# Swapping residues in a minibinder against a universal stress protein

The target is a universal stress protein from an Eggerthellaceae bacterium.

Target sequence: MMITKGASMAHYNKILAALDSGDTQLAVARRALSIAHDDHAEVLFVHIVDSTELEQARVDIVHYTETCKQAIEENLAEQLDTAAKDECIPAVNILVRGGIVNEALSIVAKDFNPDLVICGVRGLSGIKYAFLGSVSTYLVRHMECDVLVVRPEMLDEAKDL

Starting binder sequence: MEIKIPFGSPVKIDEEEPSEEIRKEFEKYVKATKEIAEKMGFELIYSQPKGNLLVNIYENKALDEYWLNIYDYNEGLTLIRRIENKEELEELFQ

Predicted structure:
Amino acid sequence: MMITKGASMAHYNKILAALDSGDTQLAVARRALSIAHDDHAEVLFVHIVDSTELEQARVDIVHYTETCKQAIEENLAEQLDTAAKDECIPAVNILVRGGIVNEALSIVAKDFNPDLVICGVRGLSGIKYAFLGSVSTYLVRHMECDVLVVRPEMLDEAKDL
Amino acid sequence: MEIKIPFGSPVKIDEEEPSEEIRKEFEKYVKATKEIAEKMGFELIYSQPKGNLLVNIYENKALDEYWLNIYDYNEGLTLIRRIENKEELEELFQ
Repeated sequence: MMITKGASMAHYNKILAALDSGDTQLAVARRALSIAHDDHAEVLFVHIVDSTELEQARVDIVHYTETCKQAIEENLAEQLDTAAKDECIPAVNILVRGGIVNEALSIVAKDFNPDLVICGVRGLSGIKYAFLGSVSTYLVRHMECDVLVVRPEMLDEAKDL
Repeated sequence: MEIKIPFGSPVKIDEEEPSEEIRKEFEKYVKATKEIAEKMGFELIYSQPKGNLLVNIYENKALDEYWLNIYDYNEGLTLIRRIENKEELEELFQ
């Protein structure tokens, strides 16, 4: 068996990058844009705001999701600006919506029809290896979609509590 | 069979033996991921280090389903891909 890095044979066209609000956001974004550059793929960044979180915050869902989108745009400003000038990346969009995370992410993936989904890893307590969860299972089993899980060196496991 | 992935070095790192540190991390990774996969009905049928990469294949006999899992120690990446061409599996068991 030979394993090679090969943009031509692992050619992705549509990358869905699932962002959380934690420390993995930048690592996921950089990985997604690097692959998109190599493969000339479009990128959809997705953040799901848990509907329980919205109820606890007692805020208008439209206002809160717009605030979250602005925060992502600020955190990723350098990466997004570089990607907008990159002729190899045909499109970069950001979607923030409320819902139950696994269900909402599956709906977005179904609508976007990605061939690669990139997400971060969370915490030690069974989440560190959660790439075999319900969303990754749905995507791999039913959508002919690869799943790539990023574990950045800066992941702060305490922040996910 | 050639498996192409969207990461790793252009150098043929998969021809090198992993360091003891990397090998111990691969053992931890397999232990944790195997426990989760077994609860989903998967059995680990192949696990081989290739330099800084760990290559795993999981089988779910009930669903006739095979998943490729590649872990990159250096970049902290885990790839999951469904194996669609089962003839590719024969080369792993040579």

All structures and binding outcomes here come from computation, not measurement.

## Trial 1: Ile5Leu and Ala37Lys

Problem: The binder's loop residue Ile5 touches target Ile3 and pairs backbones with target Thr4, while Ala37, in binder helix 1, grazes target Leu132. Could you kindly say whether these swaps lose or gain predicted affinity?

Solution: They lose it, so the starting design remains the incumbent, the best so far. Lys37 hydrogen-bonds to target Leu132's backbone, but the binder shifts and Leu5 finds no steady partner. The lost loop anchor may outweigh the new bond.

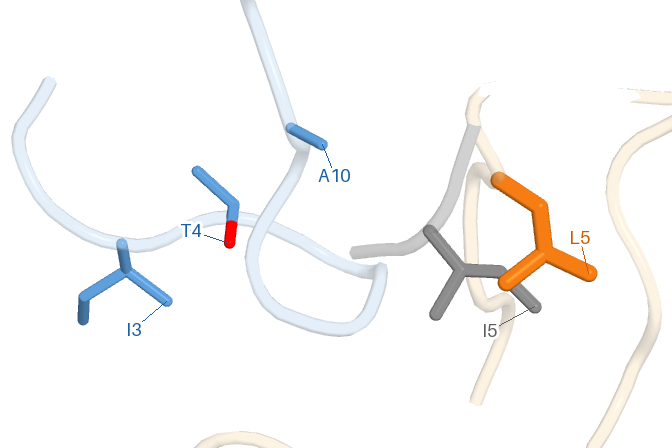
Ile5Leu near target Ile3 and Thr4, with the old side chain gray, the new one orange and target residues blue. In every panel, a dashed line is a polar contact in that particular model; some don't hold up in repeat predictions, and the text doesn't count them.

## Trial 2: Pro10Met and Leu77Ile

Problem: The binder's loop residue Pro10 has no steady partner, while Leu77, in binder strand 4, touches target Arg31, Leu148 and Val150. Excuse the basic question, but what do these swaps do to affinity?

Solution: They raise predicted affinity, making a new incumbent. The binder shifts, Met10 reaches target Tyr12 and Ile35, and Ile77 keeps target Leu148 and Val150. Covering more hydrophobic surface plausibly helps, though neither swap is tested alone.

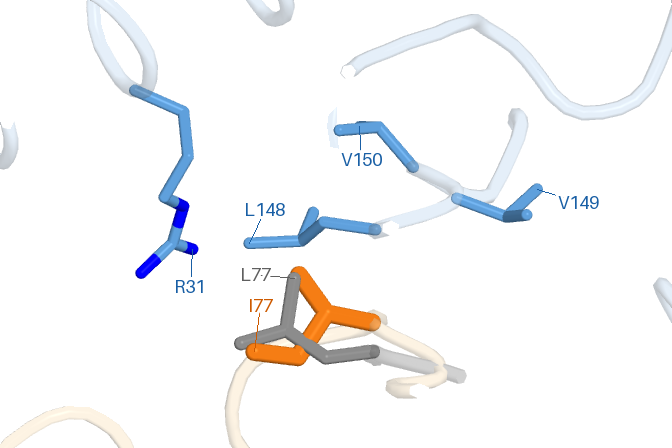
Leu77Ile beside target Arg31, Leu148 and Val150.

## Trial 3: Ile5Met, Ala37Leu and Met40Arg

Problem: Binder Ile5 now grazes target Met9, while helix 1 sets Ala37 against target Phe131 and Met40 against target Leu132. Frankly, are these swaps bad news?

Solution: Yes, predicted binding suffers badly. Leu37 reaches target Leu132 and Arg40 hydrogen-bonds to target Thr137, but the binder moves and its Glu25 loses a salt bridge to target Arg151. Larger side chains may displace the helix.

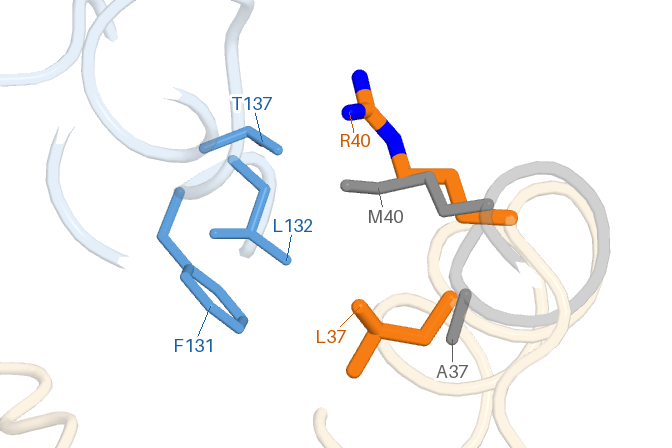
Met40Arg and Ala37Leu with target Phe131, Leu132 and Thr137.

## Trial 4: Ile5Phe, Gly8Val and Tyr29Ile

Problem: The binder's loop residues Ile5 and Gly8 brush target Met9, and Tyr29 in helix 1 rests against target Tyr129. What do you predict for target engagement?

Solution: It is predicted to weaken. Val8 meets target Tyr12, but Phe5 has no steady partner and Ile29 only skims target Ala130. Losing the contact between aromatic rings may contribute.

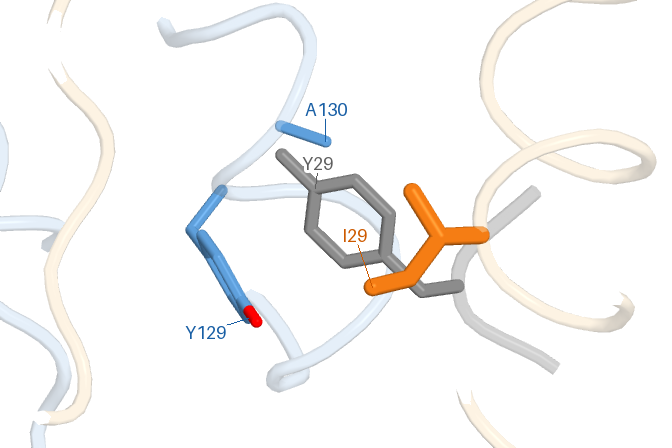
Tyr29Ile near target Tyr129 and Ala130.

## Trial 5: Arg81Ser, Glu91Asp and Leu92Gln

Problem: Arg81, in binder strand 4, salt-bridges target Asp146 and hydrogen-bonds to the backbone of target Gly6 and Ser8. In binder helix 2, Glu91 grazes target Ala7 and Leu92 leans against it. Would you tell me whether affinity is lost or gained?

Solution: Predicted affinity is lost. Ser81 hydrogen-bonds to target Asp146, while Asp91 and Gln92 disengage. Serine lacks arginine's charge and reach, which probably matters here.

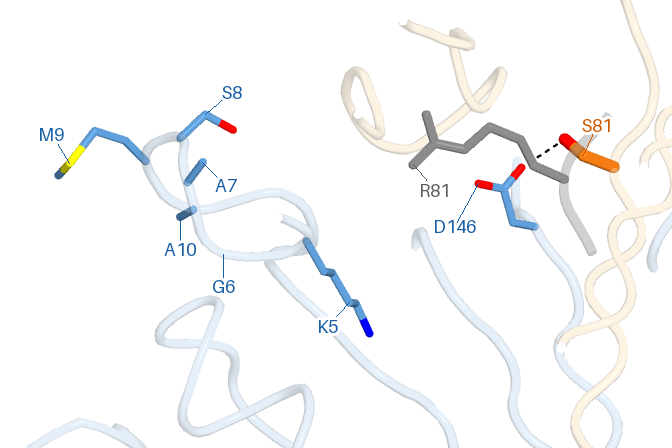
Arg81Ser with target Gly6, Ser8 and Asp146.

## Trial 6: Ala32Phe, Gly76Ala and Glu84Leu

Problem: In the binder, Ala32 of helix 1 touches target Tyr129, Gly76 of strand 4 pairs backbones with target Arg151, and loop residue Glu84 sits near the like-charged target Glu144. Forgive a simple question: what happens to affinity?

Solution: The swaps reduce modelled affinity. Phe32 reaches target Leu124, Ile127 and Phe131, and Leu84 removes the charge conflict, but Ala76 loses the backbone bond. Disturbed strand pairing may outweigh those gains.

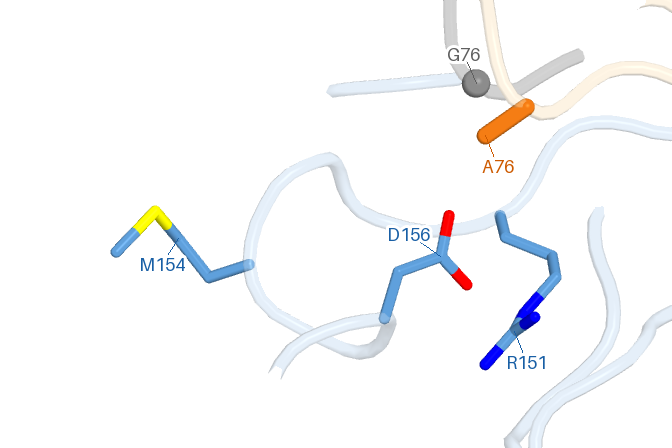
Gly76Ala near target Arg151 and Met154.

## Trial 7: Ala37Glu, Tyr71Lys and Ile77Leu

Problem: Binder Ala37 touches target Phe131, Tyr71 in strand 3 hydrogen-bonds to target Arg151, and Ile77 covers target Leu148 and Val150. Honestly, do these swaps spell trouble?

Solution: Yes, computed binding falls sharply. Glu37 lies against the hydrophobic target Leu132, and Lys71 brings positive charge near target Arg151. These charges seem likelier culprits than Leu77, which restores the starting residue and its contacts.

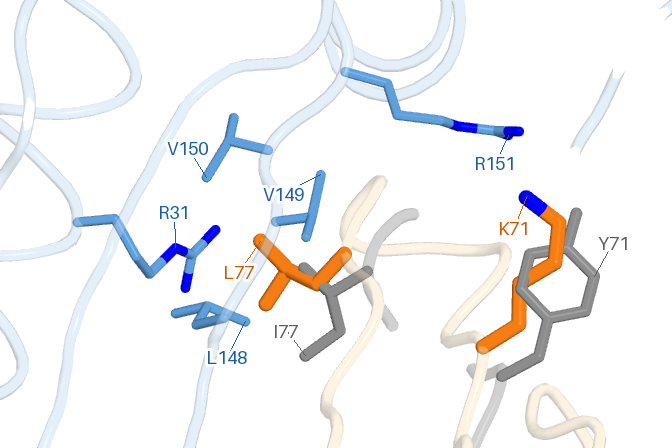
Ile77Leu and Tyr71Lys with target Arg31, Leu148, Val150 and Arg151.

## Trial 8: Tyr29His and Arg81His

Problem: Binder Tyr29 lies against target Tyr129, and Arg81 holds target Asp146, Gly6 and Ser8. What consequence do you expect for engagement?

Solution: Much weaker engagement is predicted. His81 retains a hydrogen bond to target Asp146 but no salt bridge, as expected of a mostly neutral side chain. His29 has no steady partner, and binder Ala32 and Thr33 also leave target Tyr129. Either swap could be responsible.

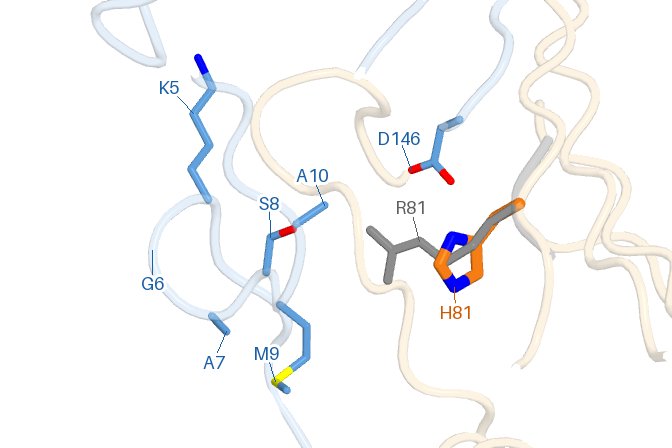
Arg81His with target Gly6, Ser8 and Asp146.

## Trial 9: Tyr29Leu, Ile77Phe and Arg82Glu

Problem: Binder Tyr29 meets target Tyr129. In strand 4, Ile77 covers target Leu148 and Val150, and Arg82 touches target Val140 and Arg141. May I ask whether this variant loses or gains affinity?

Solution: It loses a great deal of predicted affinity. Leu29 leaves target Tyr129, Phe77 trades target Val150 for Arg31, and Glu82 only grazes target Val140. The ring may fit poorly, and glutamate may be unwelcome near the target's acidic Glu144 and Asp146.

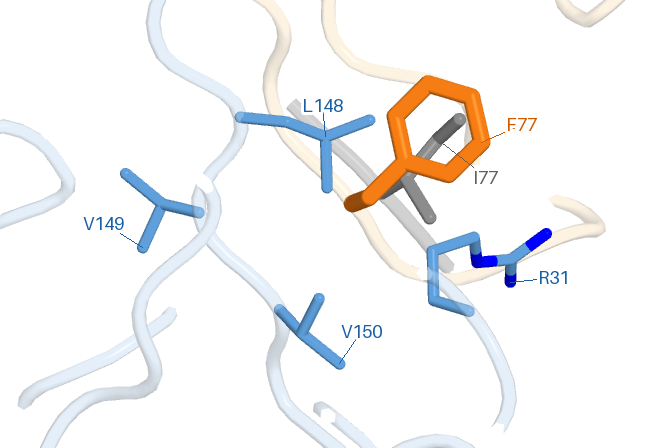
Ile77Phe beside target Arg31, Leu148 and Val150.

## Trial 10: Ala37Ser and Asp72Phe

Problem: Binder Ala37 touches target Phe131, while Asp72 in strand 3 has no lasting target contact. Pardon the elementary question, but how does affinity respond?

Solution: Predicted affinity drops. Neither new residue engages the target, and binder Met10 leaves target Tyr12. Polar serine may suit the target's ring less well, but the local contacts do not explain the distant loop change.

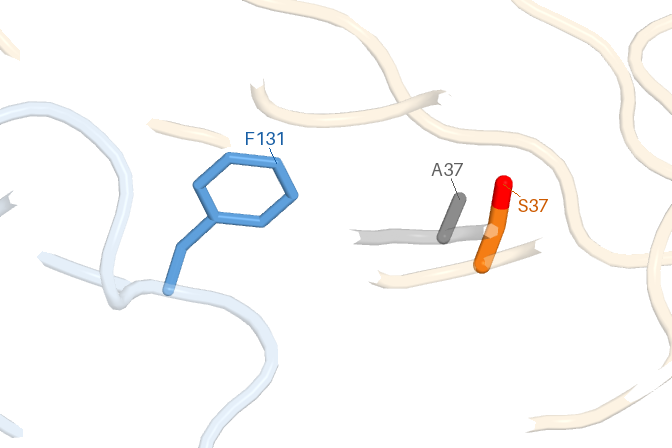
Ala37Ser near target Phe131.

## Trial 11: Pro6Ala, Tyr58Val and Tyr71Gly

Problem: The binder's loop residue Pro6 pairs backbones with target Ala10, Tyr58 in strand 2 touches target Phe131, and Tyr71 bonds to target Arg151. Plainly put, is this bad news for binding?

Solution: Yes, modelled binding suffers. Ala6 merely brushes target Met9, while Val58 and Gly71 lose contact. Removing the aromatic side chains probably leaves the interface less well filled.

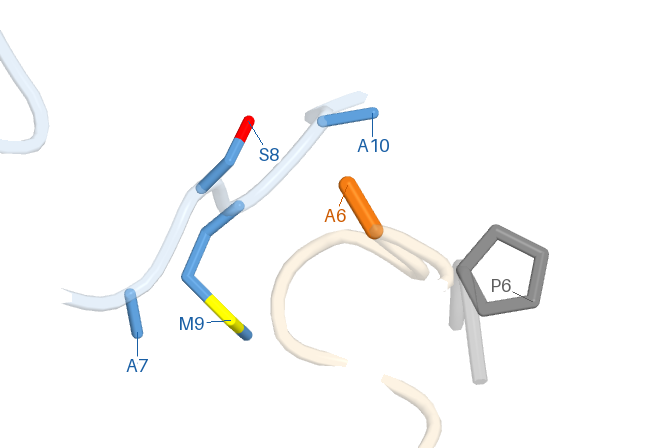
Pro6Ala near target Met9 and Ala10.

## Trial 12: Met10Val, Tyr29His and Thr33Asp

Problem: Binder Met10 touches target Tyr12 and Ile35. In helix 1, Tyr29 and Thr33 meet target Tyr129, with Thr33 also reaching target Phe131. What is your forecast for engagement?

Solution: Stronger engagement is predicted, and this variant becomes the incumbent. The binder shifts, Val10 adds target Leu148, and His29 touches target Phe131 while hydrogen-bonding to target Tyr129's backbone. Asp33 bonds to the backbone of target Phe131 and Leu132, whose amide groups probably suit a carboxylate. His29 also appears in the losing trial 8, so its value may depend on the accompanying swaps.

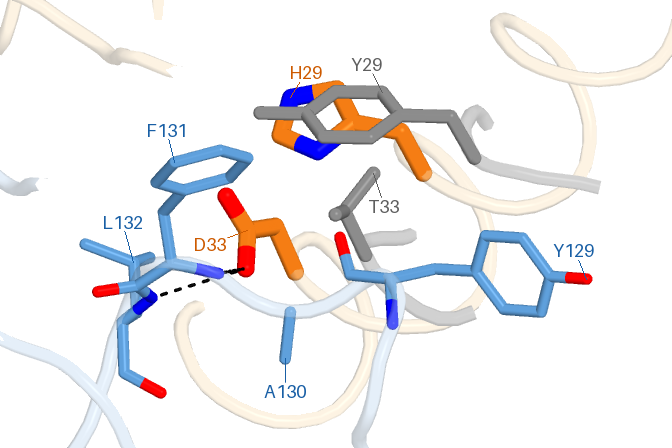
Thr33Asp and Tyr29His with target Tyr129, Ala130, Phe131 and Leu132.

## Trial 13: Asp33Ser, Ile36Phe and Asn69Ile

Problem: Binder Asp33 holds the backbone of target Phe131 and Leu132. Ile36 in helix 1 rests against that leucine, which Asn69 in strand 3 grazes. Could you please say whether affinity is lost or gained?

Solution: Computed affinity is lost. Phe36 keeps target Leu132, but Ser33 and Ile69 have no steady partners. The missing backbone bonds are a likely cause.

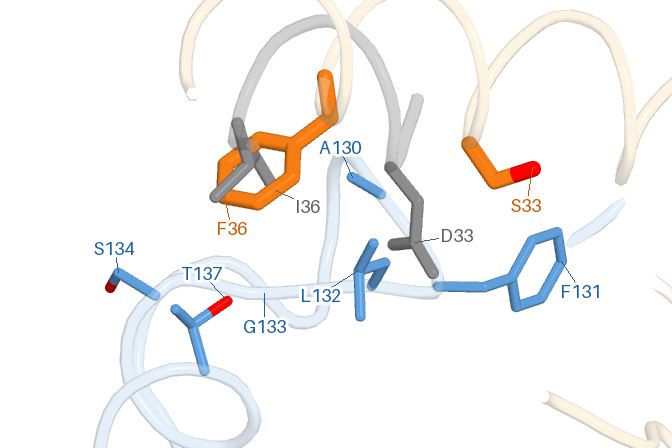
Asp33Ser and Ile36Phe with target Ala130, Phe131 and Leu132.

## Trial 14: Asp33Ser and Ile36Phe

Problem: Binder Asp33 and Ile36 again start against the target loop carrying Leu132, but Asn69 stays. Excuse my asking, but what does this pair do to affinity?

Solution: It reduces predicted affinity, so the loss does not require Asn69Ile. Ser33 touches target Ala130 and Phe131, and Phe36 touches target Ala130 and Leu132. Such contact may not replace aspartate's hydrogen bonds, although phenylalanine's bulk could also hurt.

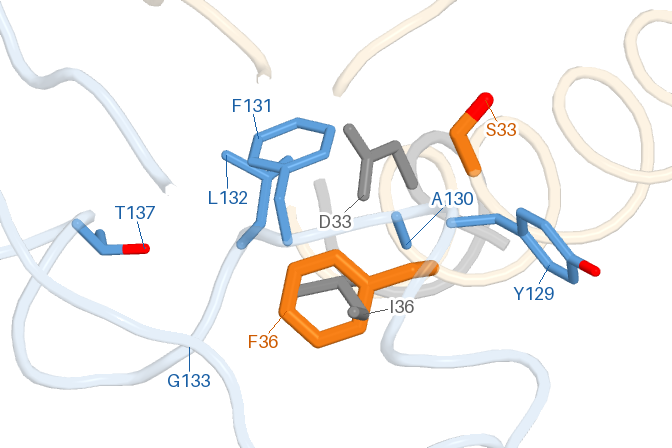
Asp33Ser and Ile36Phe with target Tyr129, Ala130, Phe131 and Leu132.

## Trial 15: Lys4Glu, Pro6Ile and His29Arg

Problem: The binder's loop residues Lys4 and Pro6 skim the target's N-terminal tail, while His29 engages target Tyr129 and Phe131. Candidly, are these swaps bad news?

Solution: Yes, predicted binding suffers. Glu4 and Ile6 gain backbone bonds to the tail. Arg29 still touches both target rings but loses the hydrogen bond and sits near target Arg151, where repulsion may offset those gains.

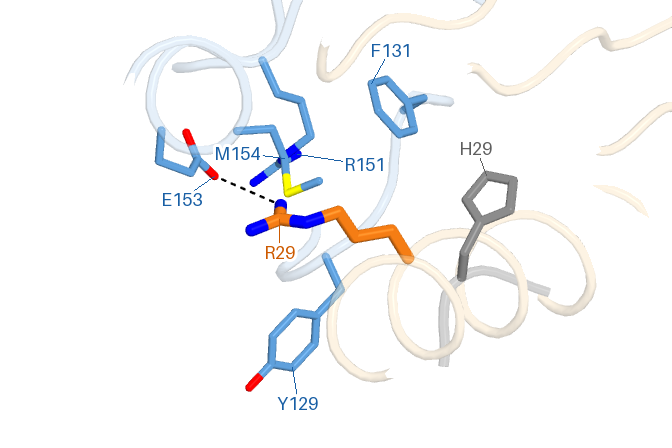
His29Arg with target Tyr129, Phe131 and Arg151.

## What this target wants

The best design overall comes from trial 12 and carries Pro10Val, Tyr29His, Thr33Asp and Leu77Ile relative to the start. Its interface is predicted with confidence.

Final binder sequence: MEIKIPFGSVVKIDEEEPSEEIRKEFEKHVKADKEIAEKMGFELIYSQPKGNLLVNIYENKALDEYWLNIYDYNEGITLIRRIENKEELEELFQ

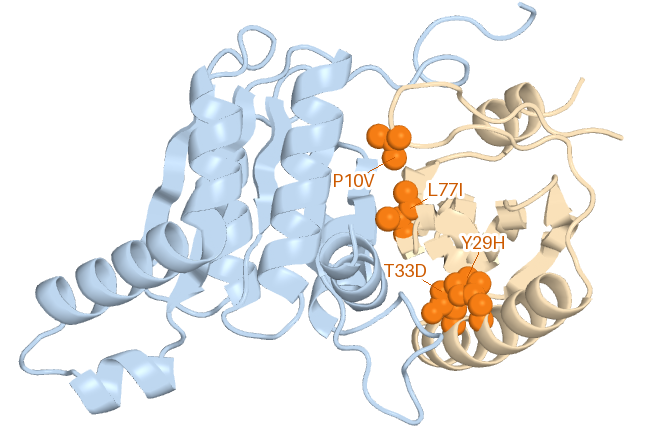
The final complex, with the target pale blue, the binder pale orange and side chains that differ from the start as orange spheres.

The predictions favor a binder strand whose Gly76, Thr78 and Ile80 pair backbones with target Arg151, Val149 and Val147. Branched hydrophobic residues at binder positions 10 and 77 cover target Leu148 and its neighbors, while binder Trp67 covers target Leu132 and Val140. Salt bridges surround them, from binder Arg81 to target Asp146, and from binder Glu25, Glu65 and Glu75 to target Arg151, Arg141 and Arg31.

At the target loop from Tyr129 to Leu132, the predictions favor side chains that hydrogen-bond to backbone, as binder His29 and Asp33 do. They disfavor variants that replace binder Ala37 or Gly76, shorten Arg81, strip the rings from Tyr58 and Tyr71, or put positive charge near target Arg151. Because every trial combines swaps, these preferences for single positions remain inferences.